The target was an H-NS histone family protein from Pseudomonadota.

Target sequence: MDLSNLSLAELRTLQDDIKKQMKKREQDDLSKAREQILAIAQSVGVSVKDLVGAGIRVKTGTVAVRYRNPNDASQQWTGRGRQPKWVKEWTDSGKSRDLLKV

Starting minibinder sequence: SLVPTLVFLLKEFRSMFKEITKLSDHFGDDEKKEVFELLDRFFDKAIAIVRRYGKDPDALLREMNNLNDEFEENFDPEFRQFIILMVKQTIAAQ

The two are predicted to dock like this:
Amino acid sequence: MDLSNLSLAELRTLQDDIKKQMKKREQDDLSKAREQILAIAQSVGVSVKDLVGAGIRVKTGTVAVRYRNPNDASQQWTGRGRQPKWVKEWTDSGKSRDLLKV
Amino acid sequence: SLVPTLVFLLKEFRSMFKEITKLSDHFGDDEKKEVFELLDRFFDKAIAIVRRYGKDPDALLREMNNLNDEFEENFDPEFRQFIILMVKQTIAAQ
């Protein structure tokens, strides 16, 4: 394409059209990638959520308690795995999770 | 072509996995940071393997299997199968 024959206004229009096409192709590529990911997960018999969630382990072995409920010493949590309800209730009440650290 | 396509897919997989981890009830907040670091380590190595071995599909698959073995303690077999199947399907589509 010979750009030297275009006016400044025509060049700005072309630039906008290129930006629109690039954005559309990026969205199409993302959609195709997500479909491929879902199809592959189905073929191995798991959900994508489970591939990441239950299927990932960052540490092994015994892990020390990191958090304790100041109002109920029997409620302790290592910081690993699913967040306990008492921790969620604490943070939902507007209090800092750092106050639970042991 | 094979290298740009696989690099794009691996980057999108990492992005989806981080998004799912961020919203997950499975991990505590401190553990989520560790999961993000694990995903970055794995996918950075996976992308490097694609860039280094992308001209040789047999070497690419061998090195992806070696990467899976390196991270065997961190991911279930289904995750490792997922990675290999994605690479194989992309090779076949080229």

All structures and binding effects described here were inferred by computation, not observed in experiments.

## Round 1: E72D

E72D shortened an acidic side chain in binder helix 3 that only grazed target R57. The change was predicted to be neutral for binding, and the starting design remained the reference. D72 was equally marginal to R57, which suggested that side-chain length mattered little at this peripheral site.

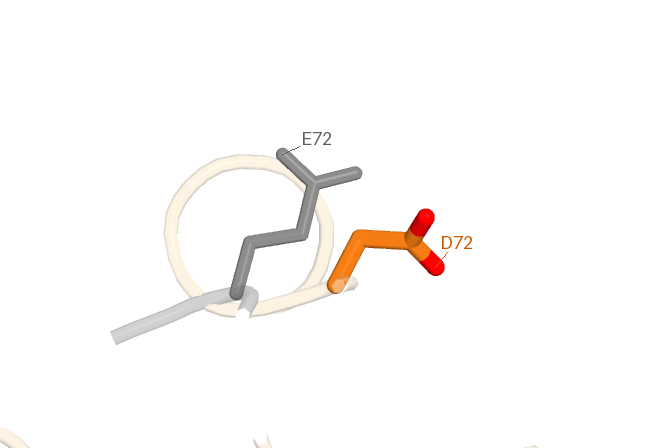
Close-up of E72D, with the old side chain in gray and the new one in orange; target residues, blue in the close-ups, are here too distant to be drawn. In every panel, a dashed line is a polar contact in that particular model; some don't hold up in repeat predictions, and the text doesn't count them.

## Round 2: D30V

D30V placed a small hydrophobic residue in binder helix 2, where the aspartate had formed a hydrogen bond with target Y67. Modeling suggested that the binder retained its affinity for the target, and the reference was unchanged. V30 made only glancing contact with target R66 and G79, so the hydrogen bond appeared dispensable.

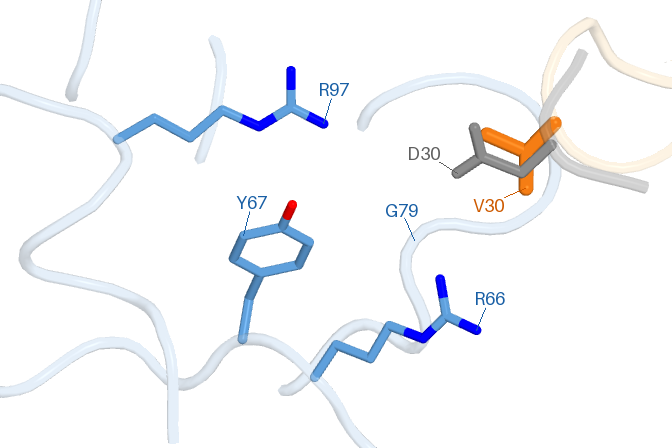
D30V, shown with target R66, Y67, G79 and R97.

## Round 3: E31K

E31K reversed the charge of a binder helix 2 residue that lay against target R80 and hydrogen-bonded to the backbone of target G81. The predicted result was poorer binding, and the substitution was dropped. The variant could not be placed reliably on the target, leaving its contacts unknown. Repulsion between the lysine and this arginine-rich target loop was a plausible cause.

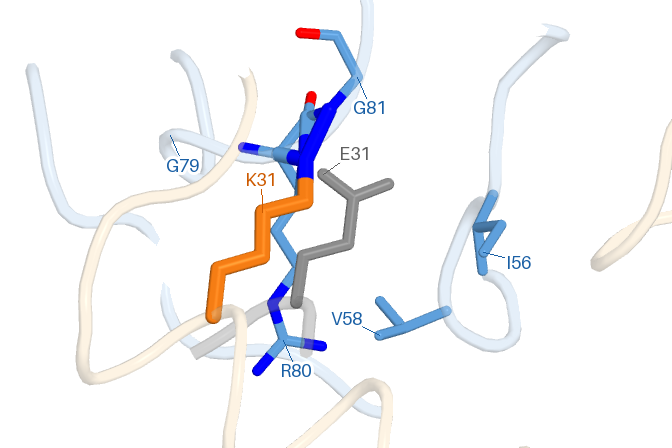
E31K, shown with target I56, V58, G79, R80 and G81.

## Round 4: E78I

E78I replaced a glutamate in binder helix 4 that rested on target V46. The change was computed to have no clear effect on binding and was not carried forward. I78 contacted both V44 and V46 of the target, but the salt bridge between binder D76 and target R57 was lost. The added hydrophobic contact and the lost ion pair may have offset each other.

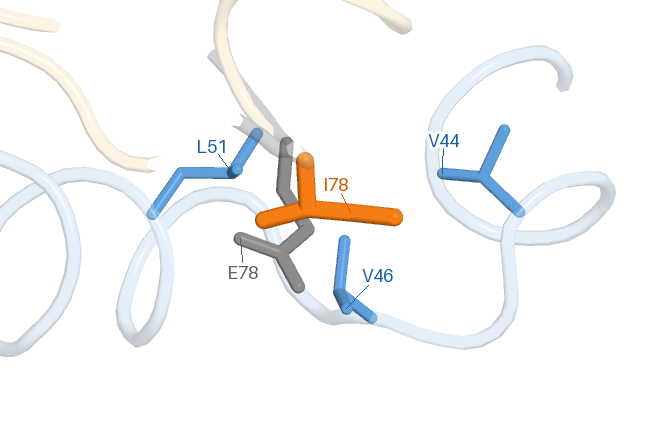
E78I beside target V44, V46 and L51.

## Round 5: F82D

F82D introduced a carboxylate into binder helix 4, where the phenyl ring had nestled among target I37, I40, A41 and L51. Modeling suggested that, upon this substitution, the binder lost affinity for the target, so the reference kept F82. No dependable bound arrangement emerged for the variant. The likely difficulty was the cost of stripping water from a charged group against a nonpolar patch that offered it no partner.

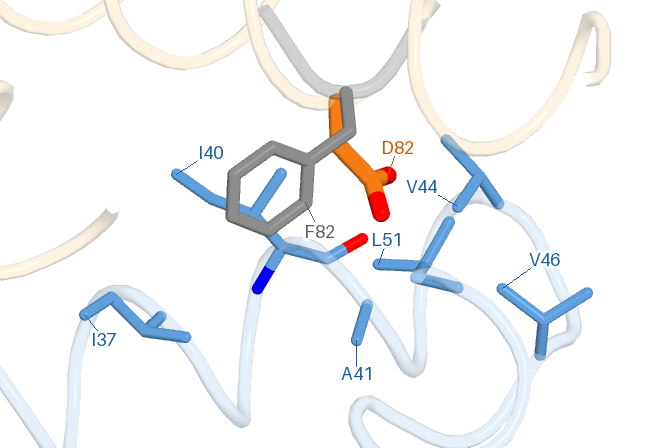
F82D, laid onto the reference pose, with target I37, I40, A41, V44, V46 and L51.

## Round 6: T21M

T21M lengthened a side chain in binder helix 1 that scarcely reached target V52. On balance, predicted binding was unaffected, and the reference stood. M21 packed against V52, while binder F17 lost its contact with target V48. Packing thus seemed to have been redistributed over the same hydrophobic surface without a net gain.

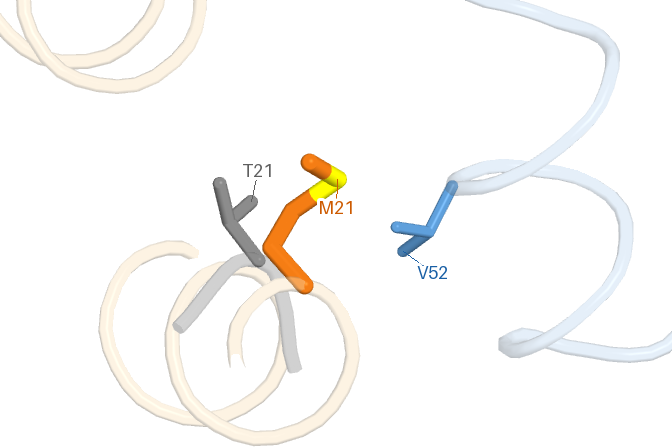
T21M beside target V52.

## Round 7: E31L

E31L put an uncharged, aliphatic residue in place of the binder helix 2 glutamate that engaged target R80 and the G81 backbone. The change was predicted to be neutral for binding and was not adopted.

L31 lay against a different set of target residues: V65, Q76, W77 and T78. In the adjoining binder loop, D25 gained contact with target K85, and H26 met target Q75 and formed a backbone hydrogen bond with target Q76. These interactions may have compensated for those of the glutamate. Taken with E31K, the result suggested that the position could do without a negative charge but was less tolerant of a positive one.

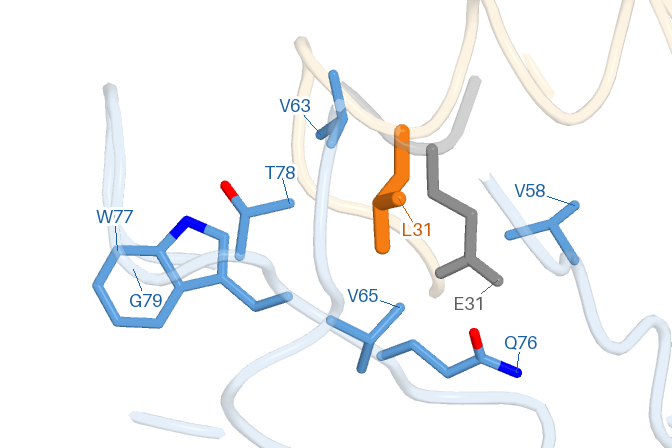
E31L, shown with target V58, V63, V65, Q76, W77, T78 and G79.

## Round 8: F75Y

F75Y added a hydroxyl to a binder loop residue that packed against target I56 and used its backbone to hydrogen-bond with target R57. In the model, the binder retained its affinity, and the reference was left as it was. Y75 preserved both interactions, presumably because the aromatic ring and the backbone are common to the two amino acids.

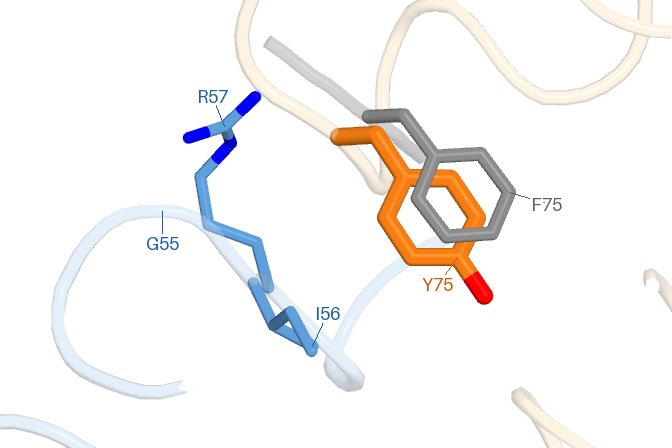
F75Y alongside target G55, I56 and R57.

## Round 9: E12V

E12V exchanged a glutamate in binder helix 1, which lay against target L30 and A33, for a compact nonpolar residue. The predicted result was improved binding, and this variant became the reference.

V12 kept those contacts and also reached target I37. Nearby, binder M16 gained contact with target L38, although binder F17 lost contact with target V48. Valine probably suited this hydrophobic face of the target helix because it could pack closely without partly burying a charge.

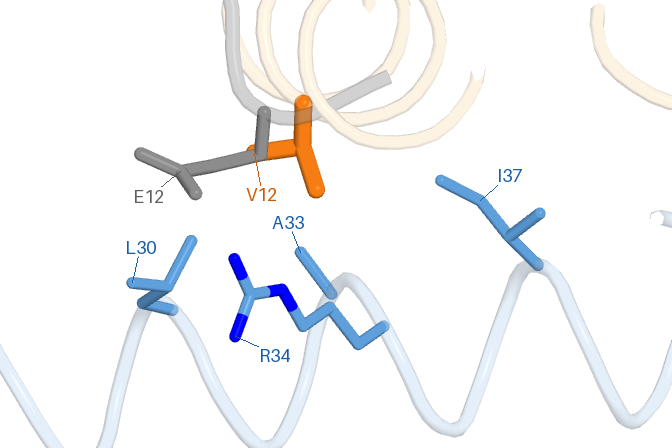
E12V, shown with target L30, A33, R34 and I37.

## Round 10: L9Y

L9Y, made on the E12V background, enlarged a binder helix 1 residue that contacted target A33 and Q36. The change was predicted to hurt binding and was discarded.

Y9 touched the same target residues. Elsewhere, binder F17 and F27 gained contacts with target V48 and V52, respectively, and binder G28 gained a backbone hydrogen bond with target G81, whereas the backbone of binder F75 lost its hydrogen bond to target R57. These mixed shifts did not clearly explain the result, though the bulkier ring may have fitted less well against the target helix.

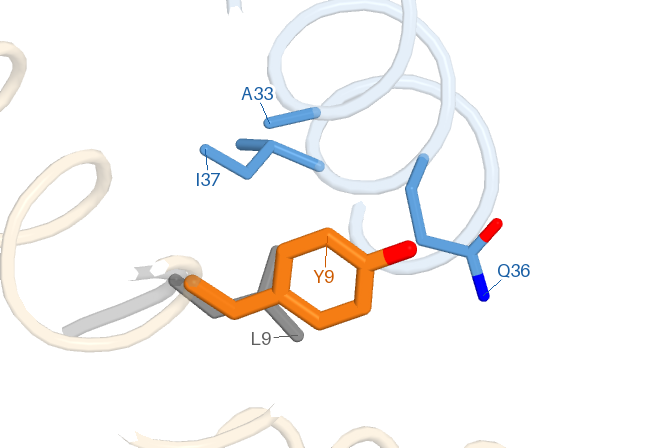
L9Y beside target A33, Q36 and I37.

## Round 11: I20Y

I20Y introduced an aromatic ring into binder helix 1, where isoleucine sat against target V48, K49 and V52. Modeling suggested that affinity for the target was maintained, and the reference kept I20. Y20 had the same partners, and binder F17 gained contact with target L51. The site apparently had room for a larger side chain but drew no benefit from it.

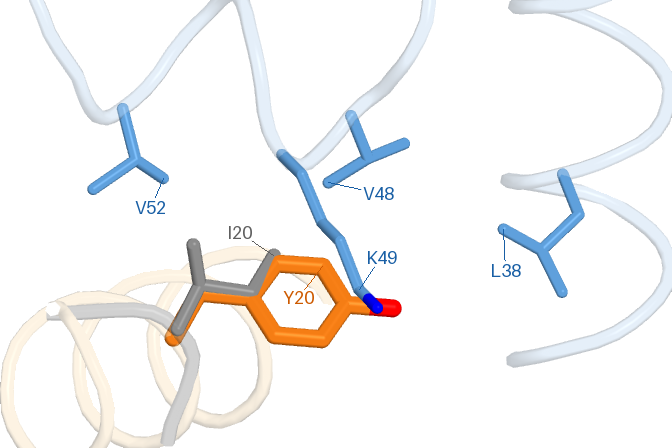
I20Y, shown with target L38, V48, K49 and V52.

## Round 12: L85I

L85I moved the branch point of a binder helix 4 side chain that touched target I40 and V44. Overall, computed binding was unaffected, and the substitution was not retained. I85 contacted I40 alone, implying that the reach from this position to V44 contributed little.

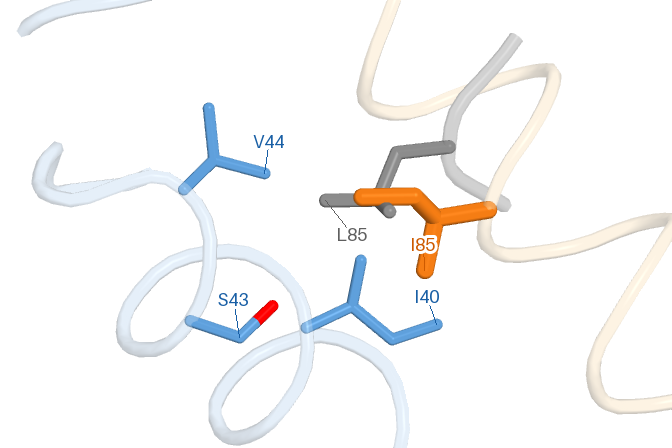
L85I alongside target I40, S43 and V44.

## Round 13: F82V

F82V reduced the size of the binder helix 4 residue that spanned target I37, I40, A41 and L51. The change was predicted to help binding, and it joined E12V in the new reference.

V82 packed against target I40, A41 and V44. Further contacts appeared between binder F17 and target L51, binder F27 and target V52, and binder E78 and target V44. Removing the ring may have let the surrounding surfaces settle together. Because aspartate, also small, had fared worse than phenylalanine, the benefit seemed to require a side chain that was nonpolar as well as compact.

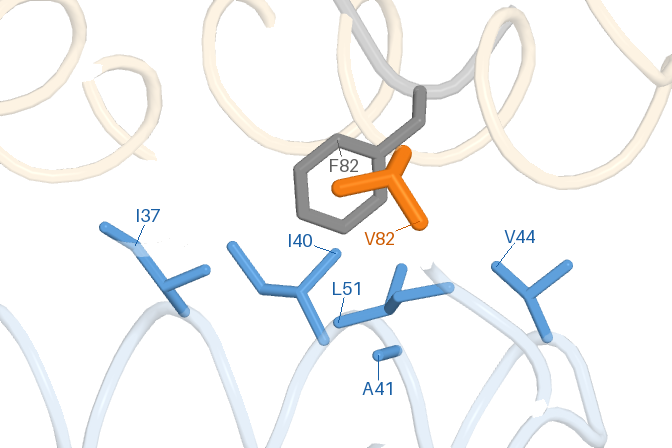
F82V, shown with target I37, I40, A41, V44 and L51.

## Round 14: F17L

F17L replaced an aromatic residue in binder helix 1 that, in the current reference, contacted target L51, V52 and I56. Modeling suggested that, upon this substitution, the binder gained affinity for the target, and F17L was carried forward with E12V and F82V.

L17 contacted only V52, so the contacts alone did not account for the gain. One possibility was that leucine, which favors helices, kept the site hydrophobic while fitting with less strain.

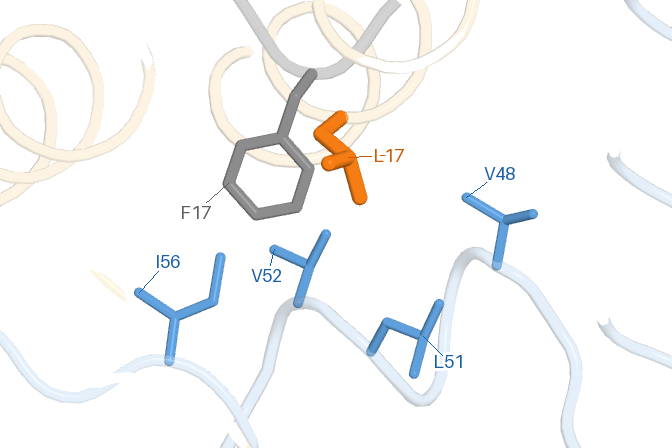
F17L beside target V48, L51, V52 and I56.

## Round 15: D30I

D30I removed the charge from a binder helix 2 residue that by this stage formed a salt bridge with target R66. The prediction was that binding would be unaffected, and the reference kept D30. I30 rested against R66, and this packing may have stood in for the ion pair. As with D30V, the carboxylate appeared inessential.

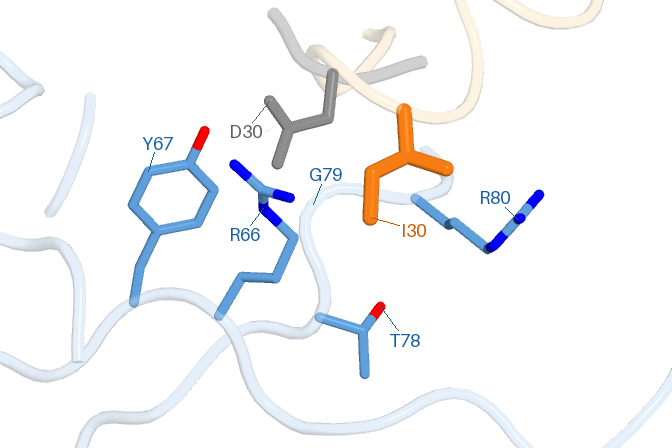
D30I, shown with target R66, Y67, T78, G79 and R80.

## Round 16: E78R

E78R reversed the charge of the binder helix 4 residue lying against target V44 and V46. The change was computed to be neutral for binding and was not adopted.

R78 touched only V46. The salt bridge from binder D76 to target R57 was lost, as was the contact of binder V82 with target V44. In exchange, binder H26 formed hydrogen bonds with the backbone of target G53 and R82, and binder E31 met target V58. These shifts may have balanced out, and the similar outcomes for glutamate, isoleucine and arginine suggested a permissive position.

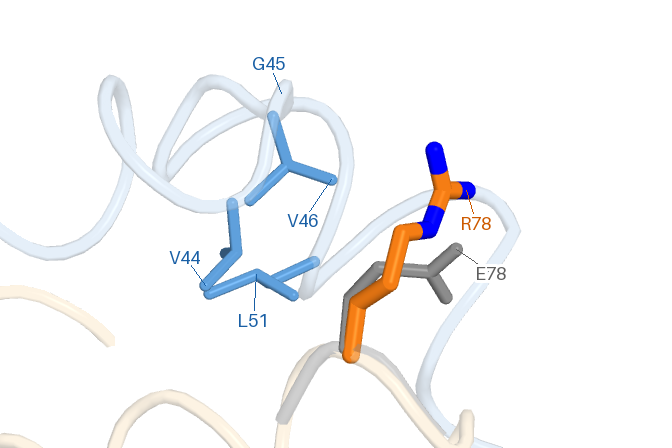
E78R alongside target V44, G45, V46 and L51.

## Final design

The best design of the series carried E12V, F17L and F82V. It was predicted to bind far better than the starting design, and its interface was modeled with confidence.

Final sequence: SLVPTLVFLLKVFRSMLKEITKLSDHFGDDEKKEVFELLDRFFDKAIAIVRRYGKDPDALLREMNNLNDEFEENFDPEFRQVIILMVKQTIAAQ

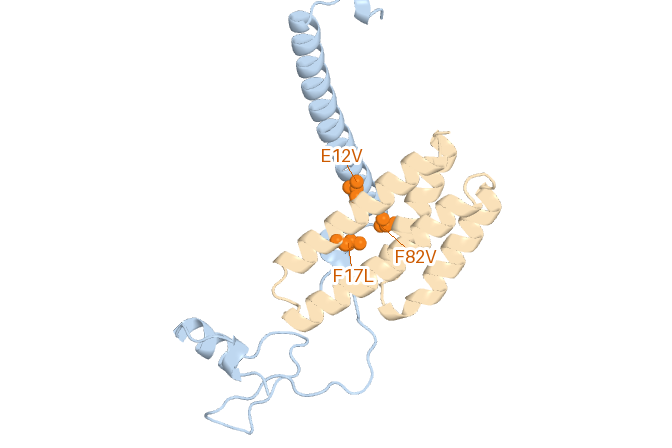
The whole final complex, with the target in pale blue, the binder in pale orange and the side chains changed by E12V, F17L and F82V as orange spheres.

## What the predictions favored

The predictions favored a binder that covered the target's hydrophobic helical surface with closely fitting nonpolar side chains. In binder helix 1, F8, L9, V12, F13 and M16 lined the patch formed by target L30, A33, I37 and L38, while L17 and I20 met the region around target V52. In binder helix 4, V82, L85 and M86 together covered target I37, I40, A41 and V44. Modestly sized aliphatic residues were preferred at the sensitive binder positions: valine at 12 and 82, and leucine at 9 and 17.

The target's loops were held by backbone hydrogen bonds, from binder G28 to target G81 and from binder residues 73 to 76 to target G55 and R57, with binder V35 and F75 resting on target I56. Binder E19, D29, D30 and D76 formed salt bridges with target R34, R97, R66 and R57, respectively, although D30, the only one of these acids varied, was replaceable. Binder positions 20, 21, 72, 75, 78 and 85 also accepted the substitutions tried without predicted gain.

The features to avoid in the binder, according to the models, were an acidic residue facing the nonpolar surface at 12 or 82, a lysine at 31 near target R80, and the bulkier aromatic residues examined at 9, 17 and 82.